The target is a LytTR family transcriptional regulator from Spirosoma.

Target sequence: MVFCLKHEPDLSNQLLNWPPLRVYSAISGHQWLTTADLVYLAGEHNYSWLHWADGSRILIPYTLKRMQTQLPPTSFIRLHRSFVVNRKFVERVETHPTANHQLYLCTGTSLPISRKRWSIVRGQLKLVKVGIGTDR

Starting binder sequence: SYYFSVDPNISDEEAKRLFAAFLEEEIAELKKKKKRTDDEEDFIEAARDFLDFFNNGGDDDDDDDD

The two are predicted to dock like this:
Amino acid sequence: MVFCLKHEPDLSNQLLNWPPLRVYSAISGHQWLTTADLVYLAGEHNYSWLHWADGSRILIPYTLKRMQTQLPPTSFIRLHRSFVVNRKFVERVETHPTANHQLYLCTGTSLPISRKRWSIVRGQLKLVKVGIGTDR
Amino acid sequence: SYYFSVDPNISDEEAKRLFAAFLEEEIAELKKKKKRTDDEEDFIEAARDFLDFFNNGGDDDDDDDD
């Protein structure tokens, strides 16, 4: 089954007003990046990857749980023990009968949704089933 | 505040190695201070946890799913 957002909320001002992250780049030095362009986070052991819309990646020595507390909670949704996504980039979700569901980003990447989190994630993203309109 | 940007053209292994070197330098700089904030102390602890994992032969690229 395929699920989409009921309607796309305007998140631009909310995300731009959120405190930016200070990052270090070997190429450009210290800079401030807004969370508006942060696509998803991936937790690995005791550290995390941050993935940005331009394809750049940022390592931090903090757990995914700790990083989630520094992000706007209405926009960054926990999908899996290892993944948090910015809802701004979510295109659709495809459900699976026996495995984790797959959330597809407009950037081309897909992320798993753990089965135990599906009910909560569906509500947080306000997802609606996309099918033949006979049920509505 | 201590985030490390990774060149998109390098491998995950190279990125982690460069990150480890960056963290060692950042710890050394913070240790020069007489007074550090609670956030700076938290960073040193977290960075050391990563370095302990990385330097002590953390699991190979395979996640342990045995």

All structures and binding effects described here are model predictions, and none is an experimental finding.

Introduced into the starting binder, p.Val6Tyr and p.Asp49Asn produce no net change in predicted binding. In the binder's N-terminal loop, Val6 lies against target Trp49, Arg57 and Leu59 and shares a backbone hydrogen bond with Arg57, whereas tyrosine only grazes Arg57. Binder Ser5 gains contact with target Ile58, which may compensate. In the second helix, Asn49 keeps the backbone hydrogen bond to target Asn46. The starting binder remains the running best.

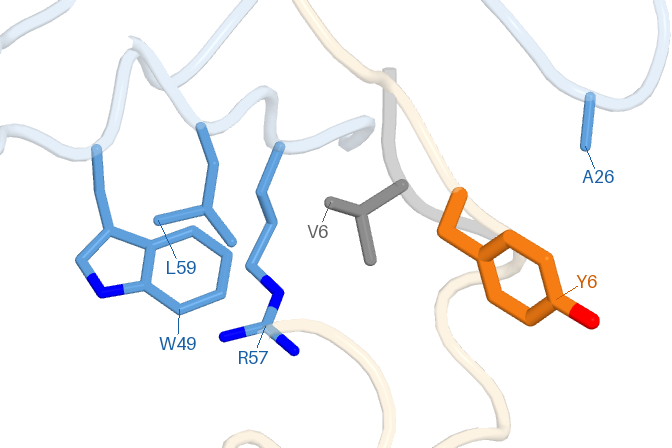
Binder p.Val6Tyr near target Trp49, Arg57 and Leu59, with the old side chain gray, the new one orange and target residues blue. The close-ups each come from a single predicted structure, whose polar contacts are dashed; a bond that most other predictions lack is treated as absent in the text.

Introduce p.Tyr3Arg and p.Asp49Phe, and what you get is a predicted decline in binding. Binder Tyr3 occupies a hydrophobic patch formed by target Leu21, Val23, Leu50, Ile58, Ile60 and Met67. Arginine adds a hydrogen bond to the backbone of target Arg22 but loses Leu50, Ile58 and Met67, and its charge probably suits the patch poorly. Binder Phe49 touches target Asn46 without the former hydrogen bond, so either replacement could be responsible.

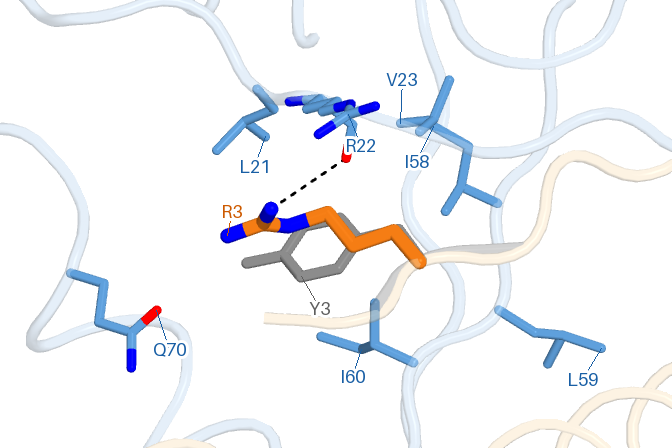
Binder p.Tyr3Arg among target Leu21, Arg22, Val23, Ile58 and Ile60.

According to the structural model, p.Phe4Ile decreases binding to the target. Binder Phe4 rests against target Tyr24 and makes a backbone hydrogen bond with target Leu59. Isoleucine only brushes these residues and Ile58, and the bond disappears. The flat ring apparently seats the loop in a way the branched side chain cannot.

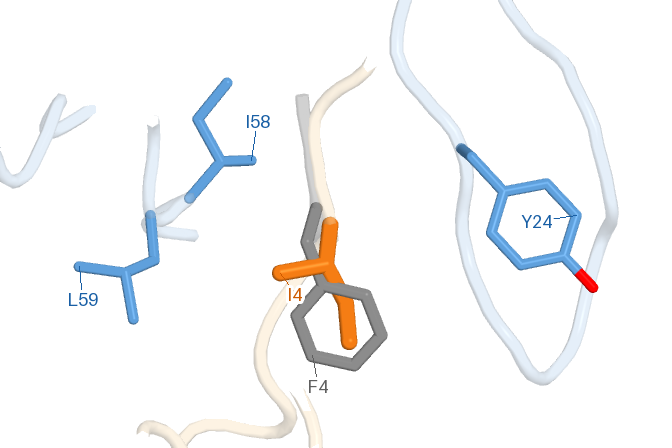
Binder p.Phe4Ile beside target Tyr24, Ile58 and Leu59.

Introduced into the running best, p.Phe43His produces no net change in predicted binding. Histidine preserves the second helix's contact with target Pro61 and adds a hydrogen bond to target Tyr62. However, salt bridges from binder Lys16 to target Glu44 and from binder Asp42 to target Arg66 are lost, perhaps cancelling the benefit. Phe43 stays.

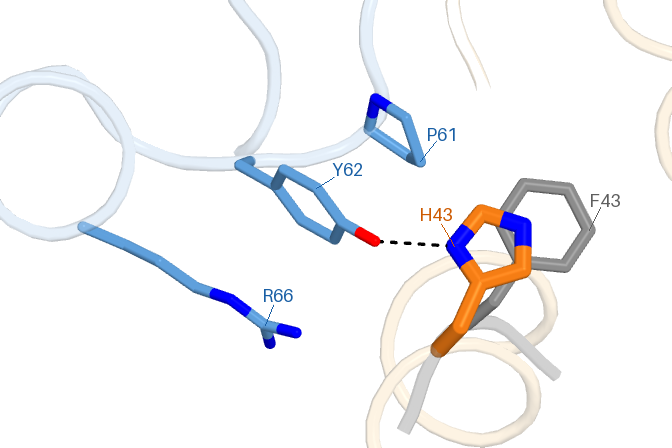
Binder p.Phe43His near target Pro61, Tyr62 and Arg66.

Introduce p.Ile10Thr, p.Asp12Asn and p.Asp61Leu, and what you get is a predicted improvement in binding. Thr10 keeps the binder loop's backbone hydrogen bond to target Arg57. In the first helix, Asn12 still lies against target Trp49 and trades a salt bridge with Arg57 for a hydrogen bond. Position 61, in the binder's acidic tail, has no lasting target contact before or after. These contacts do not explain the gain or single out a replacement. All three enter the running best.

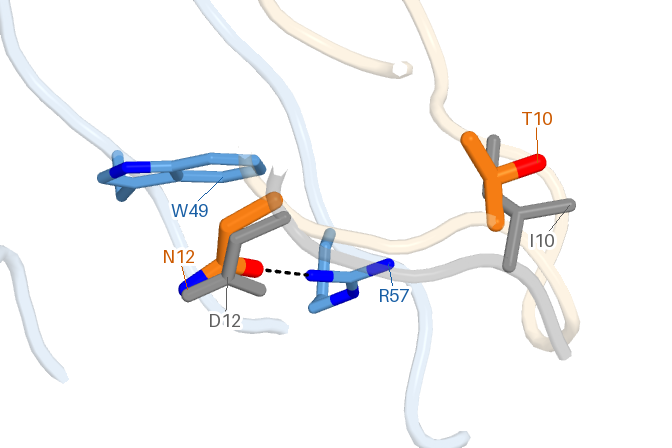
Binder p.Asp12Asn and p.Ile10Thr near target Trp49 and Arg57.

According to the structural model, p.Lys16Asp, p.Ala47Leu and p.Leu61Lys together sharply decrease binding, and the binder can no longer be placed reliably. In the running best, Lys16 leans on target Tyr47, binder Ala47 skims target Pro61, and binder Leu61 has no stable partner. Aspartate may be repelled by nearby target Glu44, and leucine at 47 may crowd the interface, but their effects cannot be separated.

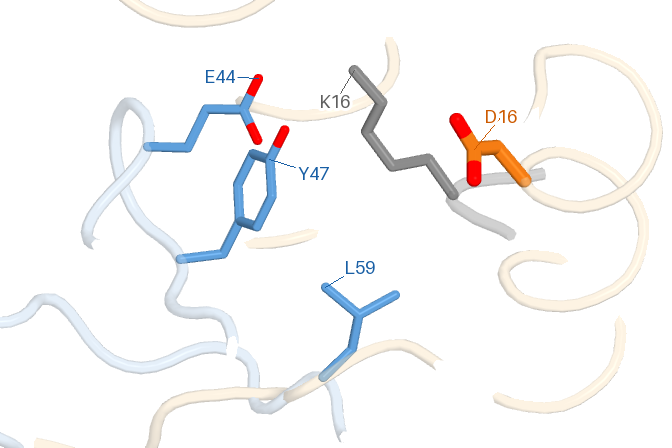
Binder p.Lys16Asp, overlaid on the earlier design's pose, near target Glu44, Tyr47 and Leu59.

Introduced into the running best, p.Phe19Leu and p.Asp63Pro produce a large predicted loss in binding. From the first helix, binder Phe19 spans target Leu59, Ile60 and Pro61, while leucine reaches only Leu59. Despite some new contacts elsewhere, binder Tyr3 slips away from target Leu50 and Ile58, and binder Val6 from Leu59. Tail position 63 makes no steady contact in either form, so the smaller side chain at 19 is the likelier cause.

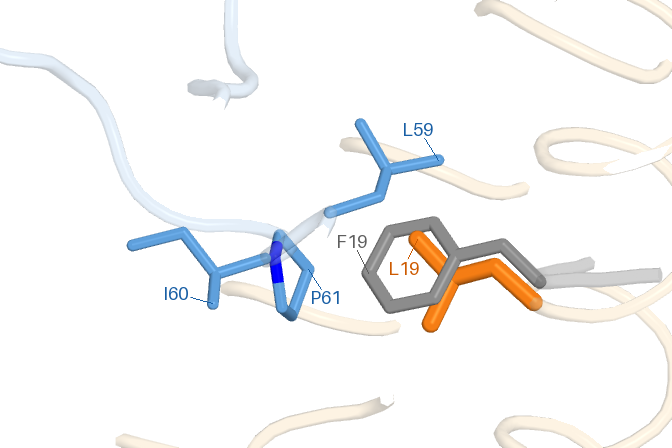
Binder p.Phe19Leu against target Leu59, Ile60 and Pro61.

Introduce p.Val6Met and p.Phe19Gln, and what you get is a steep predicted decline in binding, with no dependable bound arrangement. Binder Val6 and Phe19 both cover target Leu59. Methionine is longer and more flexible than valine, and glutamine brings a polar amide to a nonpolar surface. Position 6 earlier tolerated tyrosine, so suspicion falls more on position 19.

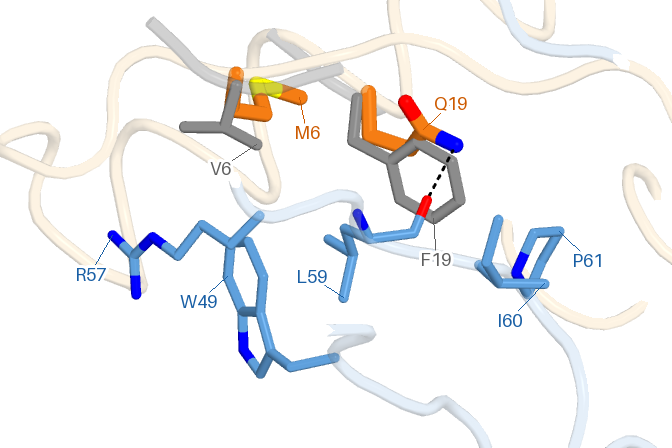
Binder p.Val6Met and p.Phe19Gln near target Trp49, Arg57, Leu59, Ile60 and Pro61.

According to the structural model, p.Phe19Tyr greatly decreases binding, again leaving the binder's position uncertain. Here the replacement stands alone and adds only a hydroxyl. The surface of target Leu59, Ile60 and Pro61 may offer it neither room nor a hydrogen-bonding partner. Together with the leucine and glutamine trials, this suggests a need for a full-sized, wholly nonpolar ring.

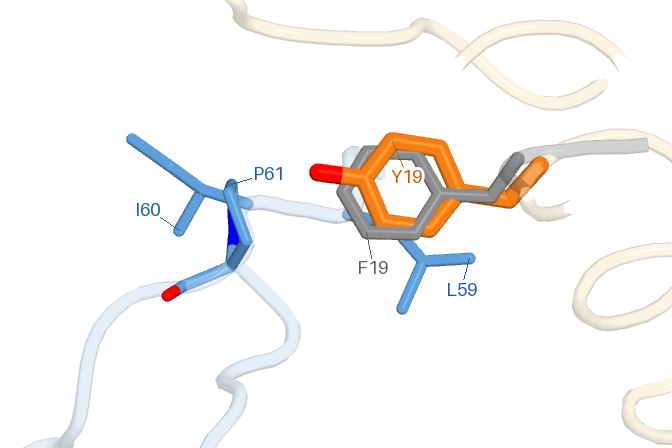
Binder p.Phe19Tyr beside target Leu59, Ile60 and Pro61.

Introduced into the running best, p.Phe22Tyr, p.Phe50Tyr and p.Asp59Tyr produce no net change in predicted binding. Binder Tyr22 keeps its predecessor's contact with target Tyr24, as binder Tyr50 does with target Tyr47, so these sites seem able to accommodate a hydroxyl. Tail position 59 loses a faint contact with target His45, and binder Asp7 gains a backbone hydrogen bond to target Arg57. None of the replacements is kept.

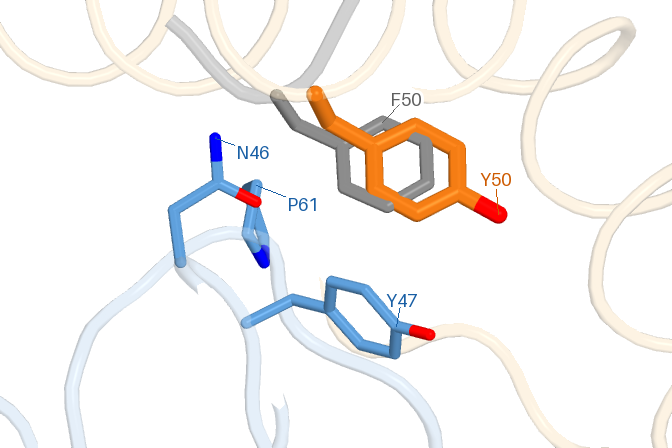
Binder p.Phe50Tyr near target Asn46, Tyr47 and Pro61.

Introduce p.Ser5Asn and p.Phe53Gln, and what you get is a predicted decline in binding. Binder Asn5 retains the backbone hydrogen bond with target Tyr24 and the contact with Ser25, and also reaches Ile58. In the second helix, Phe53 lies against target His45 and Tyr47, whereas glutamine meets His45 and Asn46. Losing the ring contact with Tyr47 is a plausible cause, though it is not tested alone.

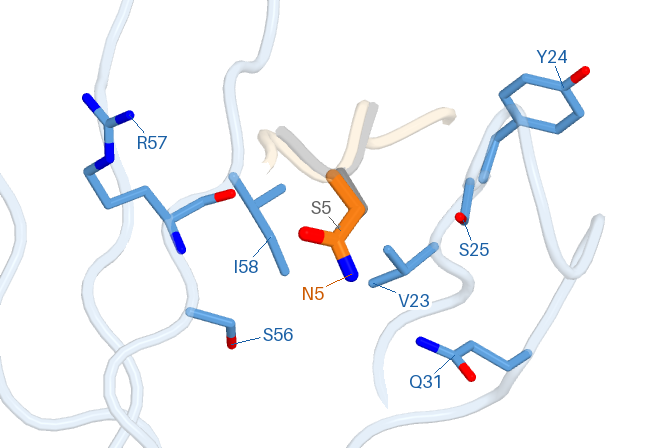
Binder p.Ser5Asn near target Tyr24, Ser25 and Ile58.

According to the structural model, p.Ser1Glu and p.Phe50Leu strongly decrease binding, and no trustworthy complex emerges. Binder Ser1 has only a glancing contact with target Arg22, while binder Phe50 sits against target Tyr47. Leucine may cover that ring less well than an aromatic side chain does, although the new charge at the binder's N-terminus could also contribute.

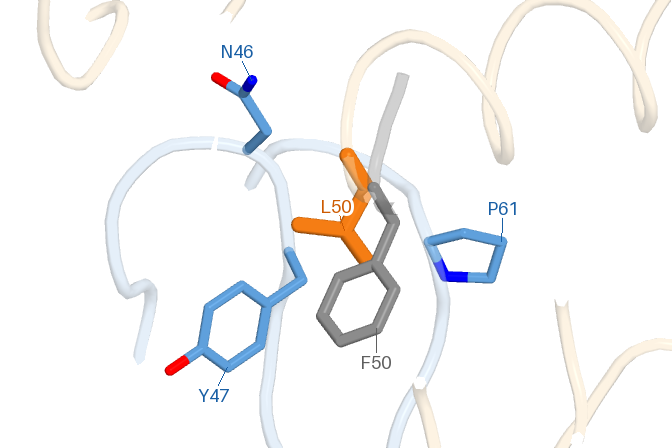
Binder p.Phe50Leu near target Asn46, Tyr47 and Pro61.

Introduced into the running best, p.Lys16Arg and p.Leu61Tyr produce a predicted gain in binding. Binder Arg16 keeps the contact with target Tyr47 and restores the salt bridge to target Glu44, which lysine makes in the starting binder but not in the running best. Its long side chain and broad charged group seem suited to both partners. Binder Tyr61 finds no lasting contact, so arginine is the likelier contributor. Binder Asp7 also gains its backbone hydrogen bond to target Arg57, though that appeared earlier without an overall gain. Both replacements are carried forward.

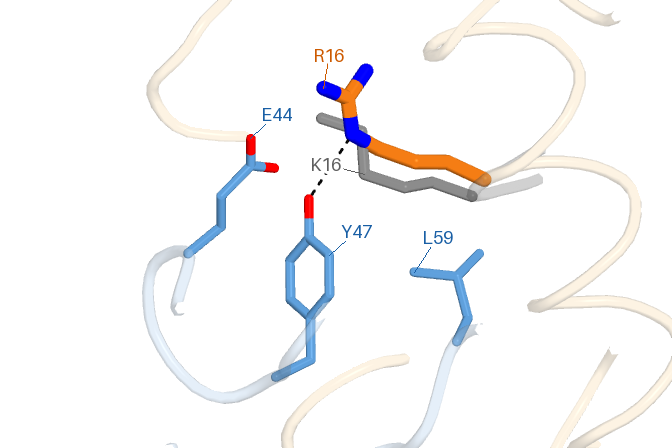
Binder p.Lys16Arg near target Glu44, Tyr47 and Leu59.

Introduce p.Asp7Pro and what you get is a predicted improvement in binding. Binder Asp7 touches target Ile27 and makes the backbone hydrogen bond to Arg57, while proline only grazes both. Contacts therefore do not explain the gain. Proline restricts the backbone and may hold the loop nearer its bound shape. It joins the running best.

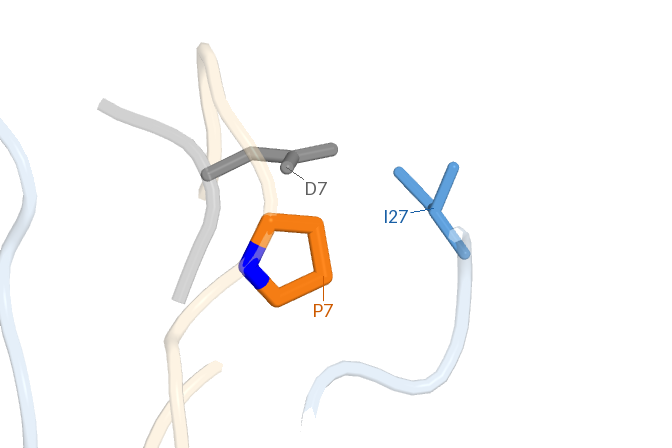
Binder p.Asp7Pro beside target Ile27.

According to the structural model, p.Phe4Tyr and p.Phe50Met decrease binding. Binder Tyr4 preserves the contact with target Tyr24 and the backbone bond with Leu59, and binder Met50 still meets target Tyr47. Binder Arg16 even gains target Trp49, and Phe19 gains Tyr47, so the contacts leave the loss unexplained. The added hydroxyl at 4 or the missing ring at 50 could be the cost.

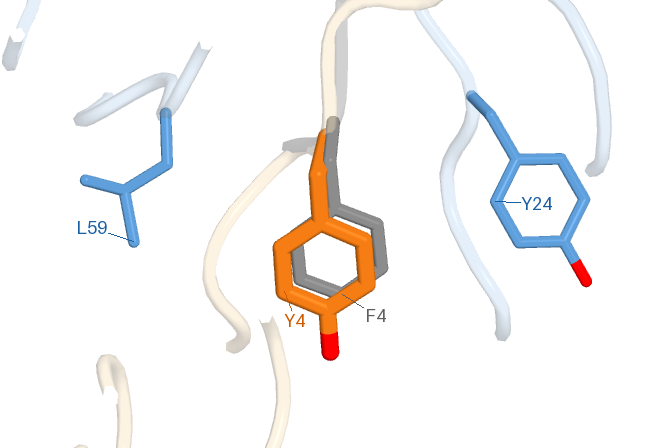
Binder p.Phe4Tyr beside target Tyr24 and Leu59.

Introduced into the running best, p.Tyr3Phe, p.Asp42Glu and p.Phe50Leu produce a predicted loss in binding. Binder Phe3 keeps all of tyrosine's partners, and binder Glu42 keeps the salt bridge to target Arg66. Binder Leu50 touches target Tyr47 and Pro61, and binder Phe54 now reaches Tyr47, but binder Asp49 loses its bond to target Asn46. The second helix may settle differently without the ring at 50. Still, the complex holds together this time, so leucine there does not always undo it.

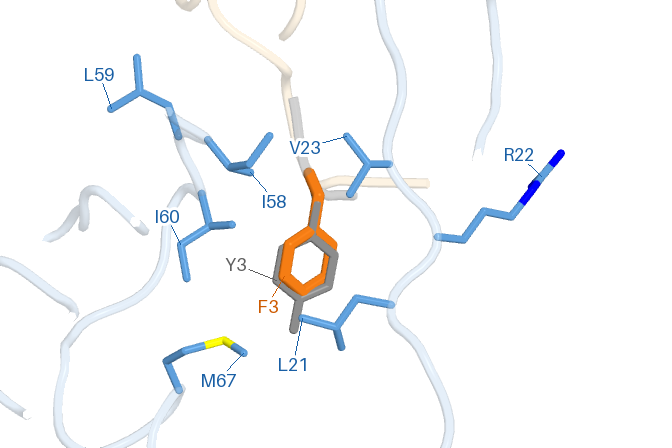
Binder p.Tyr3Phe among target Leu21, Val23, Ile58, Ile60 and Met67.

Introduce p.Tyr3Trp and p.Asp49Ala, and what you get is a predicted decline in binding. Binder Trp3 keeps the backbone bond with target Tyr24 but loses target Leu21 and Leu50, suggesting that the larger ring fits the patch less well. Binder Ala49 retains the backbone bond to target Asn46, which points toward tryptophan as the cause without proving it.

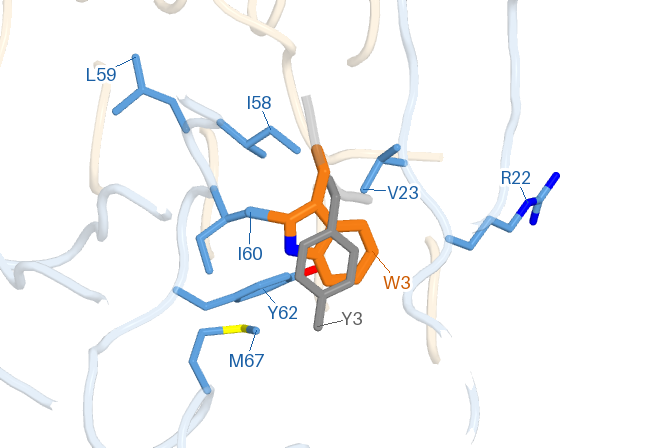
Binder p.Tyr3Trp among target Val23, Ile58, Ile60 and Met67.

According to the structural model, p.Pro7Ser and p.Phe50Gln sharply decrease binding, leaving no reliable placement for the binder. Serine removes whatever rigidity Pro7 lends the binder loop, and glutamine puts a polar group where a ring met target Tyr47. Both may contribute. Every variant lacking a ring at binder position 50 is predicted to bind less well, though each carries other replacements too.

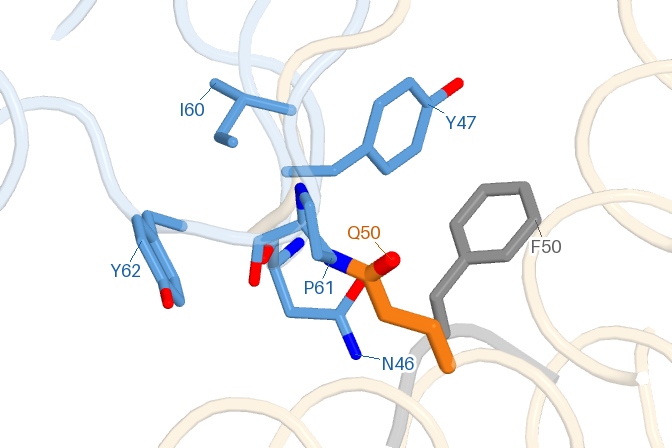
Binder p.Phe50Gln, overlaid on the earlier design's pose, near target Asn46, Tyr47 and Pro61.

The best design overall carries p.Asp7Pro, p.Ile10Thr, p.Asp12Asn, p.Lys16Arg and p.Asp61Tyr. It is predicted to bind far better than the starting binder, with a confidently modelled interface.

Final binder sequence: SYYFSVPPNTSNEEARRLFAAFLEEEIAELKKKKKRTDDEEDFIEAARDFLDFFNNGGDDYDDDDD

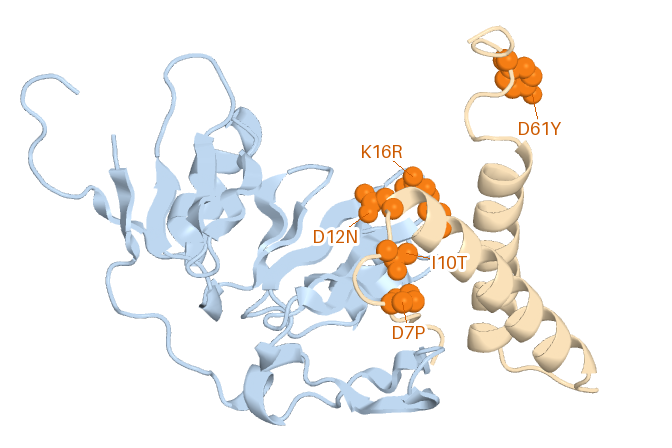
The final complex, with the target pale blue, the binder pale orange and side chains that differ from the start as orange spheres.

The predictions favor a binder whose N-terminal loop makes backbone hydrogen bonds with target Tyr24, Leu59 and Arg57. Within that loop they favor Tyr3 in the hydrophobic patch, Phe4 against target Tyr24, and proline at 7. In the first helix, they favor Phe19 over target Leu59, Ile60 and Pro61, and Arg16 between target Glu44 and Tyr47. In the second, they favor aromatic rings at 50 and 53 against target Tyr47, with Asp42 facing target Arg66. Binder positions 6, 22 and 43 appear more tolerant, and the tail offers little direct contact.

The clearest things to avoid, in the model, are a hydroxyl on the binder's ring at 19 and isoleucine at 4. Combined replacements also argue, less directly, against smaller or polar side chains at 19, arginine or tryptophan at 3, an acid at 16, and removing the rings at 50 and 53.